# Side-chain changes in a minibinder against a bacterial prolyl isomerase

A lone tryptophan sits among the aromatic residues and loops that make up the site on this target, a bacterial peptidyl-prolyl cis-trans isomerase. All structures and binding effects described here were computed, and none was measured.

Target sequence: MAEGLGIEDVKEGTGEEARAGHQVTVHYVGTLTNGNKFDASRDRGPQGFSFKLGAGQVIKGWDEGVAGMRVGGVRKLTIPPELGYGARGFPPVIPPGSTLLFEVELLAVK

Starting binder, 71 residues: NPDLWERAAGYPPYMPEILRLDENPDATEEDFEDVLRQQFEMAEINFPDEDEREAFEELVEEIIAEIRAQR

Structure prediction before any mutation:
């Protein structure tokens, strides 16, 4: 069973570090391994998406993968299904057992 | 209810721990309440329009009720 979150920093941020308990705001693009985009925060507006880090408001791969980013940073996450939507998926958008690829930009920490 | 899950597919990053509940046969009522609370809190941050927020919250409750009914 392959496990583990893939993390690649594309751009190192210079601002505040995101830690559990913070409210963070990100822009992101999510794609499947076949290249299909399934979600992008910019399609809904310039504000970004906000959540409380480490609180289970988002998939586990995000709670683990966004921690430690600094504002202004961009990180690529490779999220195995165990840390994403599992064997169930969210059909038709996320097929069962999907590995998720995210590029996440940290916009703010509060 | 397949219509329920298709509606949820419009919210991919928002529904993560609900799926963990579905996969955990030992989940307790406290676990379900915790997931509800976290999703409602996230909804207050991201859905300032009351109608959008209520639609999301209602969907979360319906999904959790379906998972609990399978217990």
């Amino acid at each position: 069973m392959a496990e583990g979150l893939g993390i690649e920093d594309v751009k190192e941020g210079t601002g505040e570090e995101a830690r559990a308990g913070h409210q963070v705001t990100v822009h992101y693009v999510g794609t499947l391994t076949n290249g299909n985009k399934f979600d992008a925060s910019r399609d809904r507006g310039p504000q970004g998406f906000s959540f409380k880090l480490g609180a289970g408001q988002v998939i586990k791969g995000w709670d683990e993968g966004v921690a430690g980013m600094r504002v202004g940073g961009v990180r690529k996450l490779t999220i195995p299904p165990e840390l994403g939507y599992g064997a169930r998926g969210f059909p038709p958008v996320i097929p069962p057992g999907s590995t998720l690829l995210f590029e996440v930009e940290l916009l703010a920490v509060k | 209810n397949p219509d329920l899950w298709e509606r949820a597919a419009g919210y991919p990053p928002y529904m993560p721990e609900i799926l963990r509940l579905d996969e955990n046969p030992d989940a307790t009522e406290e676990d379900f309440e915790d997931v509800l609370r976290q999703q409602f809190e996230m909804a207050e941050i991201n859905f300032p329009d009351e109608d959008e927020r209520e639609a999301f919250e209602e969907l979360v409750e319906e999904i959790i009720a379906e998972i609990r009914a399978q217990r």

Each round changed the best binder so far, called the reference. The first reference was the starting binder, which had no reliable modelled position on the target.

## Round 1: E to V at position 6, E to Y at position 23

These changes rendered the binder neither more nor less potent in the prediction, and were dropped. Binder V6 grazed target P91 and P92, while binder Y23 lay against target R88 and hydrogen-bonded to its backbone. These loop contacts apparently could not anchor the binder.

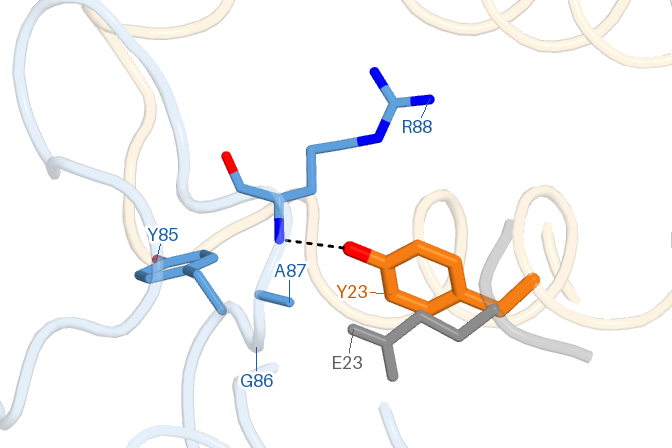
E to Y at position 23 near target Y85 and R88, with the old side chain gray, the new one orange and the target blue. Dashes in these pictures mark polar contacts in a single prediction; the text goes by what most predictions agree on, which may be fewer bonds.

## Round 2: E to N at position 41, I to T at position 45

This pair seemed inconsequential for predicted binding and was set aside. On the binder's third helix, N41 found no lasting partner, and T45 only brushed target Q23 and S50.

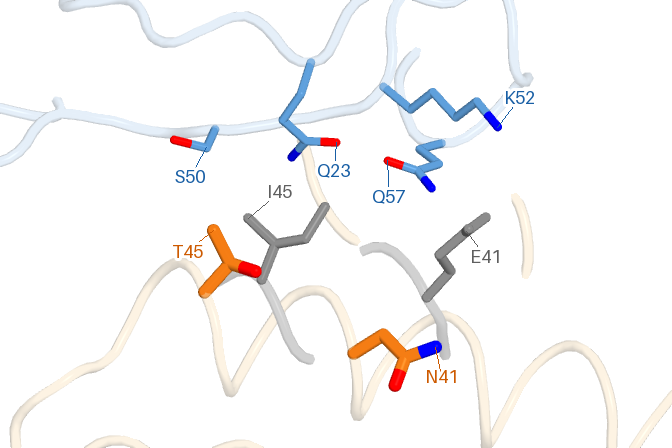
I to T at position 45 and E to N at position 41, with target Q23, S50, K52 and Q57.

## Round 3: Y to F at position 14, E to R at position 44

With these changes, the complex was predicted to form far more readily, and this binder became the reference. Binder F14, in the second helix, rested on target F49, while binder R44 made no stable contact. Losing the hydroxyl may have suited that nonpolar neighbour, but the charge reversal could also have contributed.

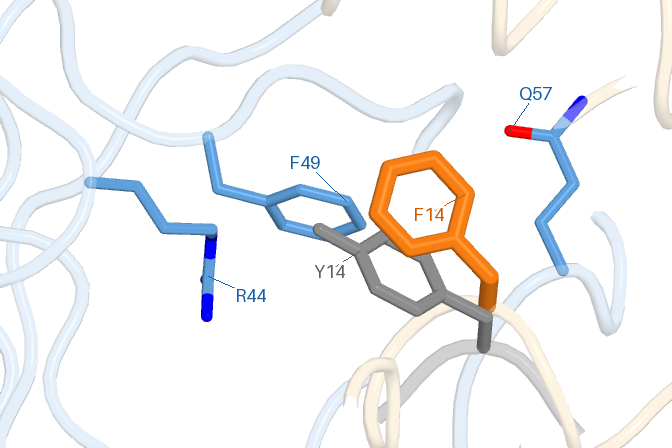
Y to F at position 14, with target R44, F49 and Q57.

## Round 4: E to K at position 17, E to D at position 23

The predicted result, in brief, was far worse, and the reference stood. Binder residue 17 moved from target Q57 to G56. The shorter binder D23 lost the salt bridge to target R88, and binder L19 also left that arginine. Reduced reach and reversed charge were both possible causes.

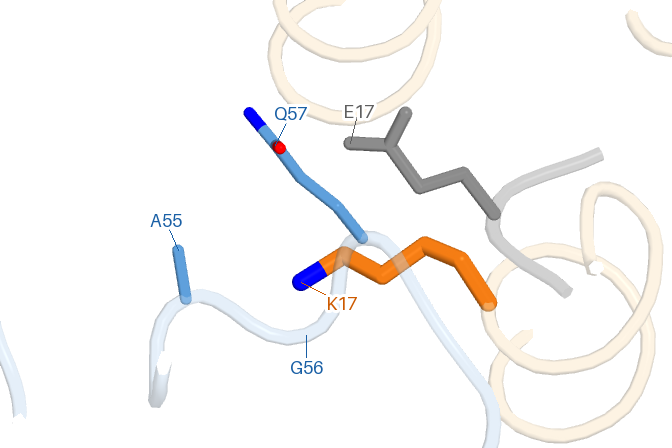
E to K at position 17, with target A55, G56 and Q57.

## Round 5: F to W at position 14, L to I at position 19

These changes greatly hindered predicted binding and were discarded. Binder W14 gave up target F49 and only skimmed Y28 and Y85, suggesting a poor fit for the larger ring. Binder I19 kept the leucine's contacts with target Y85 and R88 and added F90.

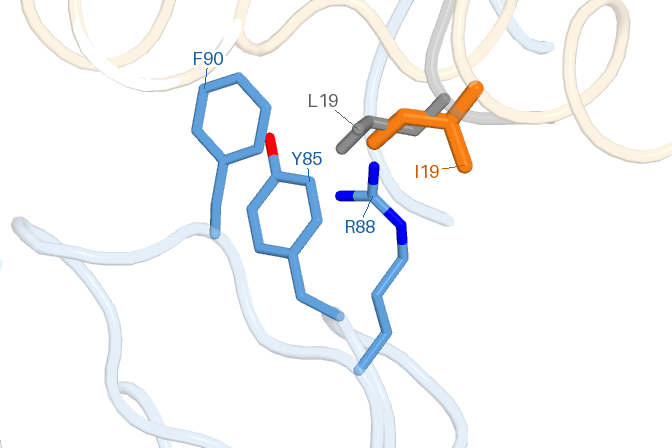
L to I at position 19, with target Y85, R88 and F90.

## Round 6: A to N at position 8, R to E at position 20

In the model, this pair left the binder far worse at binding, so it was dropped. Binder R20 had hydrogen-bonded to the backbone of target G56 and V58, whereas glutamate, which cannot donate to carbonyls, made no lasting contact. Binder N8 still met target F90, but the pose shifted and binder A9 lost that ring.

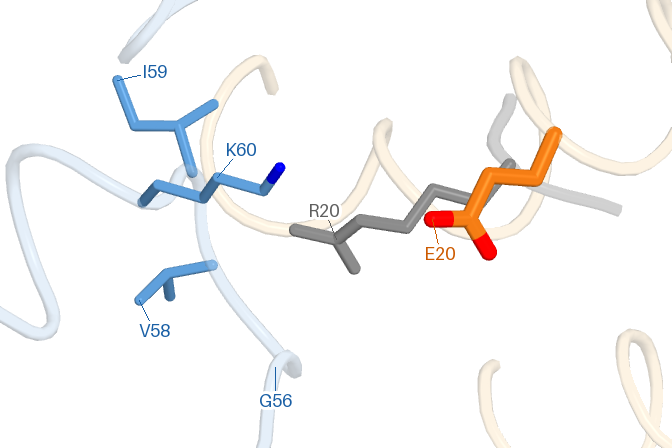
R to E at position 20, with target G56, V58, I59 and K60.

## Round 7: P to Y at position 12, R to K at position 20

These changes rendered the binder far less potent in the prediction and were not kept. Binder Y12 retained the backbone hydrogen bond to target Y85 and reached F90, V93 and I94. Binder K20, however, lost the arginine's hydrogen bonds, suggesting that positive charge alone could not replace the guanidinium group.

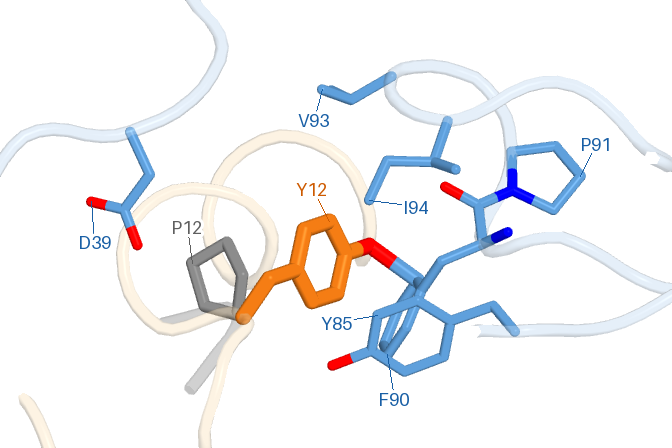
P to Y at position 12, with target D39, Y85, F90, V93 and I94.

## Round 8: M to L at position 15, L to I at position 19

This pair seemed unfavorable to predicted binding, and the reference stood. Binder L15 lay on target F90 as methionine had, and binder I19 again added F90 to Y85 and R88. The contacts did not explain the decline.

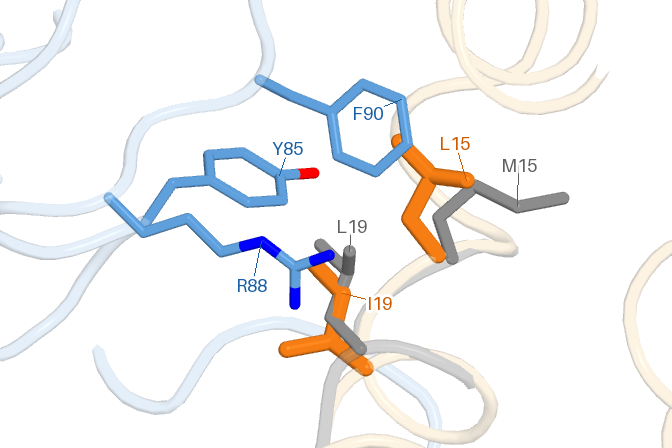
L to I at position 19 and M to L at position 15, with target Y85, R88 and F90.

## Round 9: F to W at position 14, P to T at position 48

With these changes, the complex was predicted to form far less readily, and neither was kept. Binder W14 stayed on target F49 this time, but binder P13 moved from F49 to Y28, perhaps displaced by the larger ring. In the binder's loop, T48 grazed target Q47 as proline had.

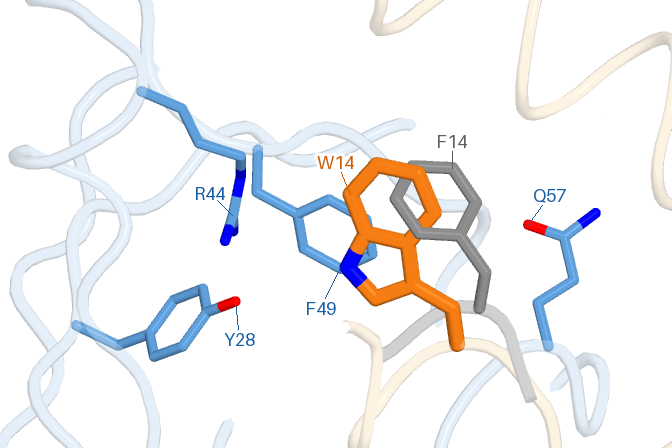
F to W at position 14, with target Y28, R44, F49 and Q57.

## Round 10: P to M at position 13, D to E at position 22

The short verdict on predicted binding was far better, and this binder became the reference. Binder P13 had rested only on target F49, whereas M13 also reached Y28, V58, I59, W62 and F102. The long, flexible side chain plausibly filled a hydrophobic pocket, though it was not tested alone. Binder E22 preserved the aspartate's salt bridge to target R88, while binder E23 lost its own.

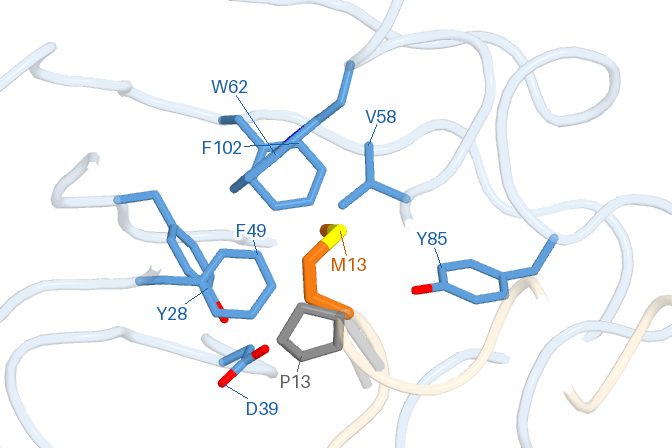
P to M at position 13, with target Y28, F49, V58, W62 and F102.

## Round 11: P to I at position 16, F to H at position 47

These changes hindered predicted binding and were dropped. Binder I16 kept target V58 and I59 but traded Q57 for Y85. Binder F47 had lain against target R44, a contact the more polar histidine did not hold. Binder M13 also lost target Y28, hinting at a poorer seat in the pocket.

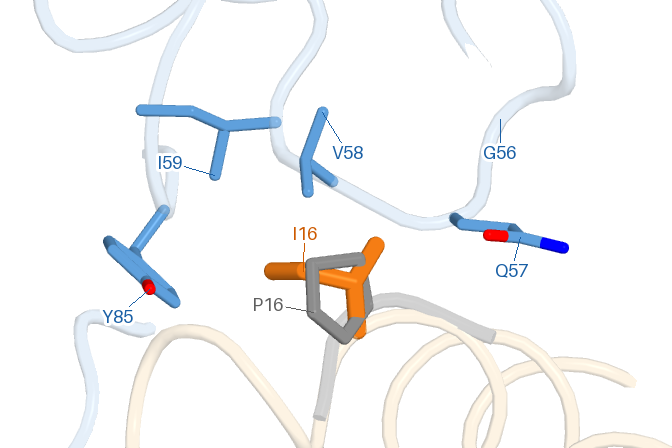
P to I at position 16, with target Q57, V58, I59 and Y85.

## Round 12: P to L at position 12, M to L at position 13

In the model, this pair left the binder worse at binding, and the reference stood. Binder L12 lost target D39 but gained nonpolar neighbours, including target F38, F90 and V93. Binder L13 kept target Y28, F49 and W62 but lost V58, I59 and F102, suggesting that the shorter, branched chain filled the pocket less completely.

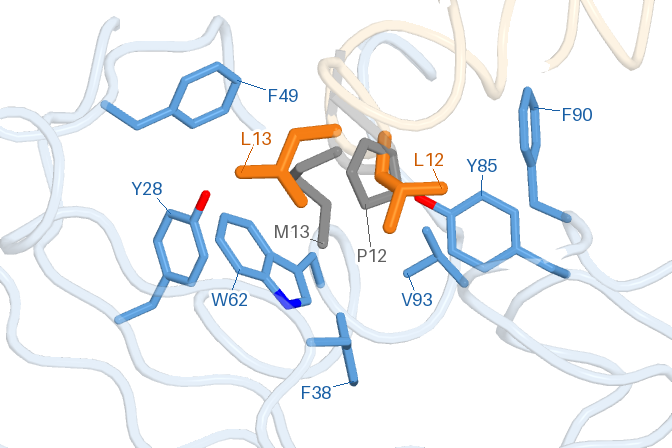
M to L at position 13 and P to L at position 12, with target Y28, F38, F49, W62 and F90.

## Round 13: L to S at position 19, Q to Y at position 38

These changes rendered the binder far less potent in the prediction and were discarded. Binder L19 had covered target Y85, R88 and F90, while the small, polar serine only brushed F90. Binder Y38 kept the hydrogen bond to target Q57 and added packing there, so the lost leucine seemed the likelier cause.

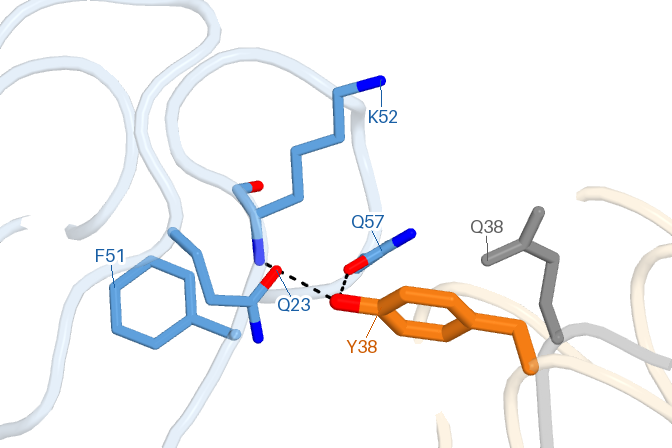
Q to Y at position 38, with target Q23, F51, K52 and Q57.

## Round 14: A to W at position 8, Q to S at position 38

This pair seemed strongly unfavorable to predicted binding and was set aside. Binder S38 still hydrogen-bonded to target Q57. Binder W8 hardly met target F90, where alanine had sat snugly, and binder W5 and A9 lost that ring too. The added bulk may have pushed the first helix away.

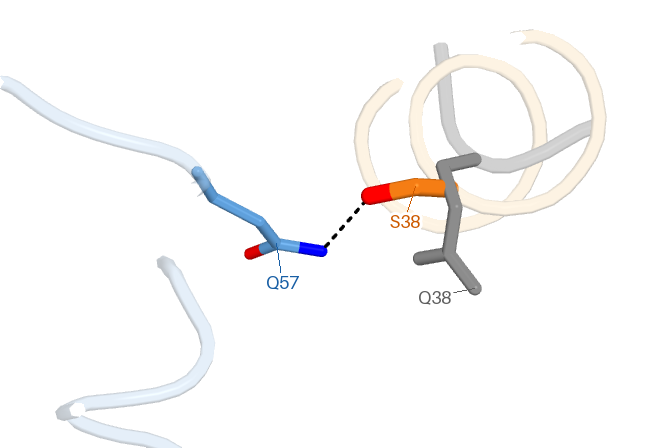
Q to S at position 38, with target Q57.

## Round 15: E to L at position 6, F to V at position 14

With these changes, the complex was predicted to form far less readily, so neither was kept. Binder L6 met target P92 as glutamate had. Binder V14 kept target F49 but lost target R44, perhaps because valine lacked the ring's reach and flat face.

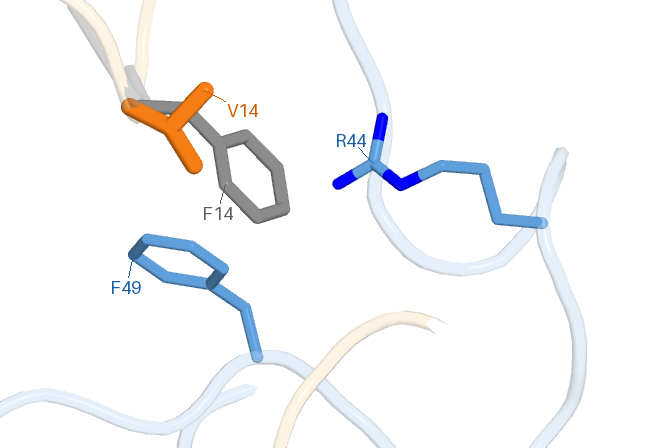
F to V at position 14, with target R44 and F49.

## Round 16: A to S at position 9, F to Q at position 47

In a word, the prediction was worse, and the reference stood. Binder S9 kept target F90 and added V93. Binder Q47 only grazed target R44, and binder N46 lost its backbone hydrogen bond to target Q47. As with histidine, a polar replacement seemed to hold the arginine less well than phenylalanine.

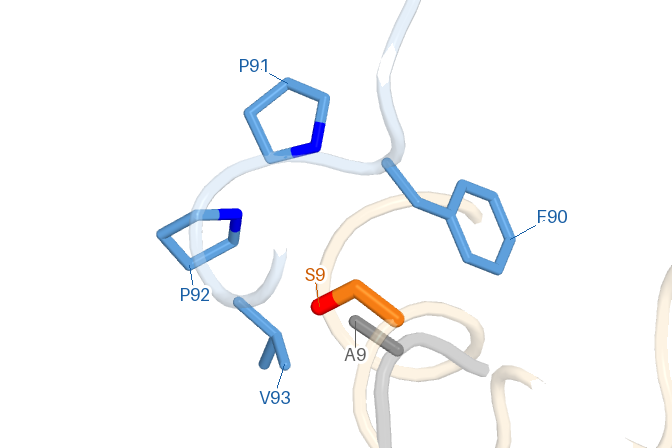
A to S at position 9, with target F90, P91, P92 and V93.

## The resulting binder

The best design came from round 10. It carried P to M at position 13, Y to F at position 14, D to E at position 22 and E to R at position 44. It had a confidently modelled interface and was predicted to bind far better than the start.

Final sequence: NPDLWERAAGYPMFMPEILRLEENPDATEEDFEDVLRQQFEMARINFPDEDEREAFEELVEEIIAEIRAQR

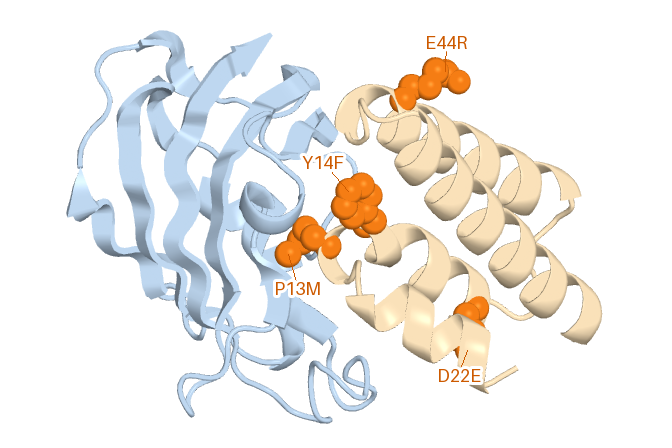
The final complex, with the target pale blue, the binder pale orange and the changed side chains as orange spheres.

## What this target wanted from a binder

Because changes came in pairs, preferences at single positions remained inferences. The predictions favored a long, flexible hydrophobic residue at binder position 13, reaching target W62 and its neighbours. Beside it they favored phenylalanine at 14, against target F49 and R44, and prolines at 12 and 16. Around target F90, they favored small alanines at binder positions 8 and 9, methionine at 15 and leucine at 19.

At the rim, the favored binder had R20 hydrogen-bonding to the backbone of target G56, an acid at 22 pairing with target R88, Q38 bonding to target Q57, and F47 against target R44.

The predictions argued against bulk at binder position 8, larger or smaller residues at 14, polar residues at 19 or 47, and lysine or glutamate at 20. Extra contacts at one position often accompanied worse predicted binding when contacts elsewhere were lost.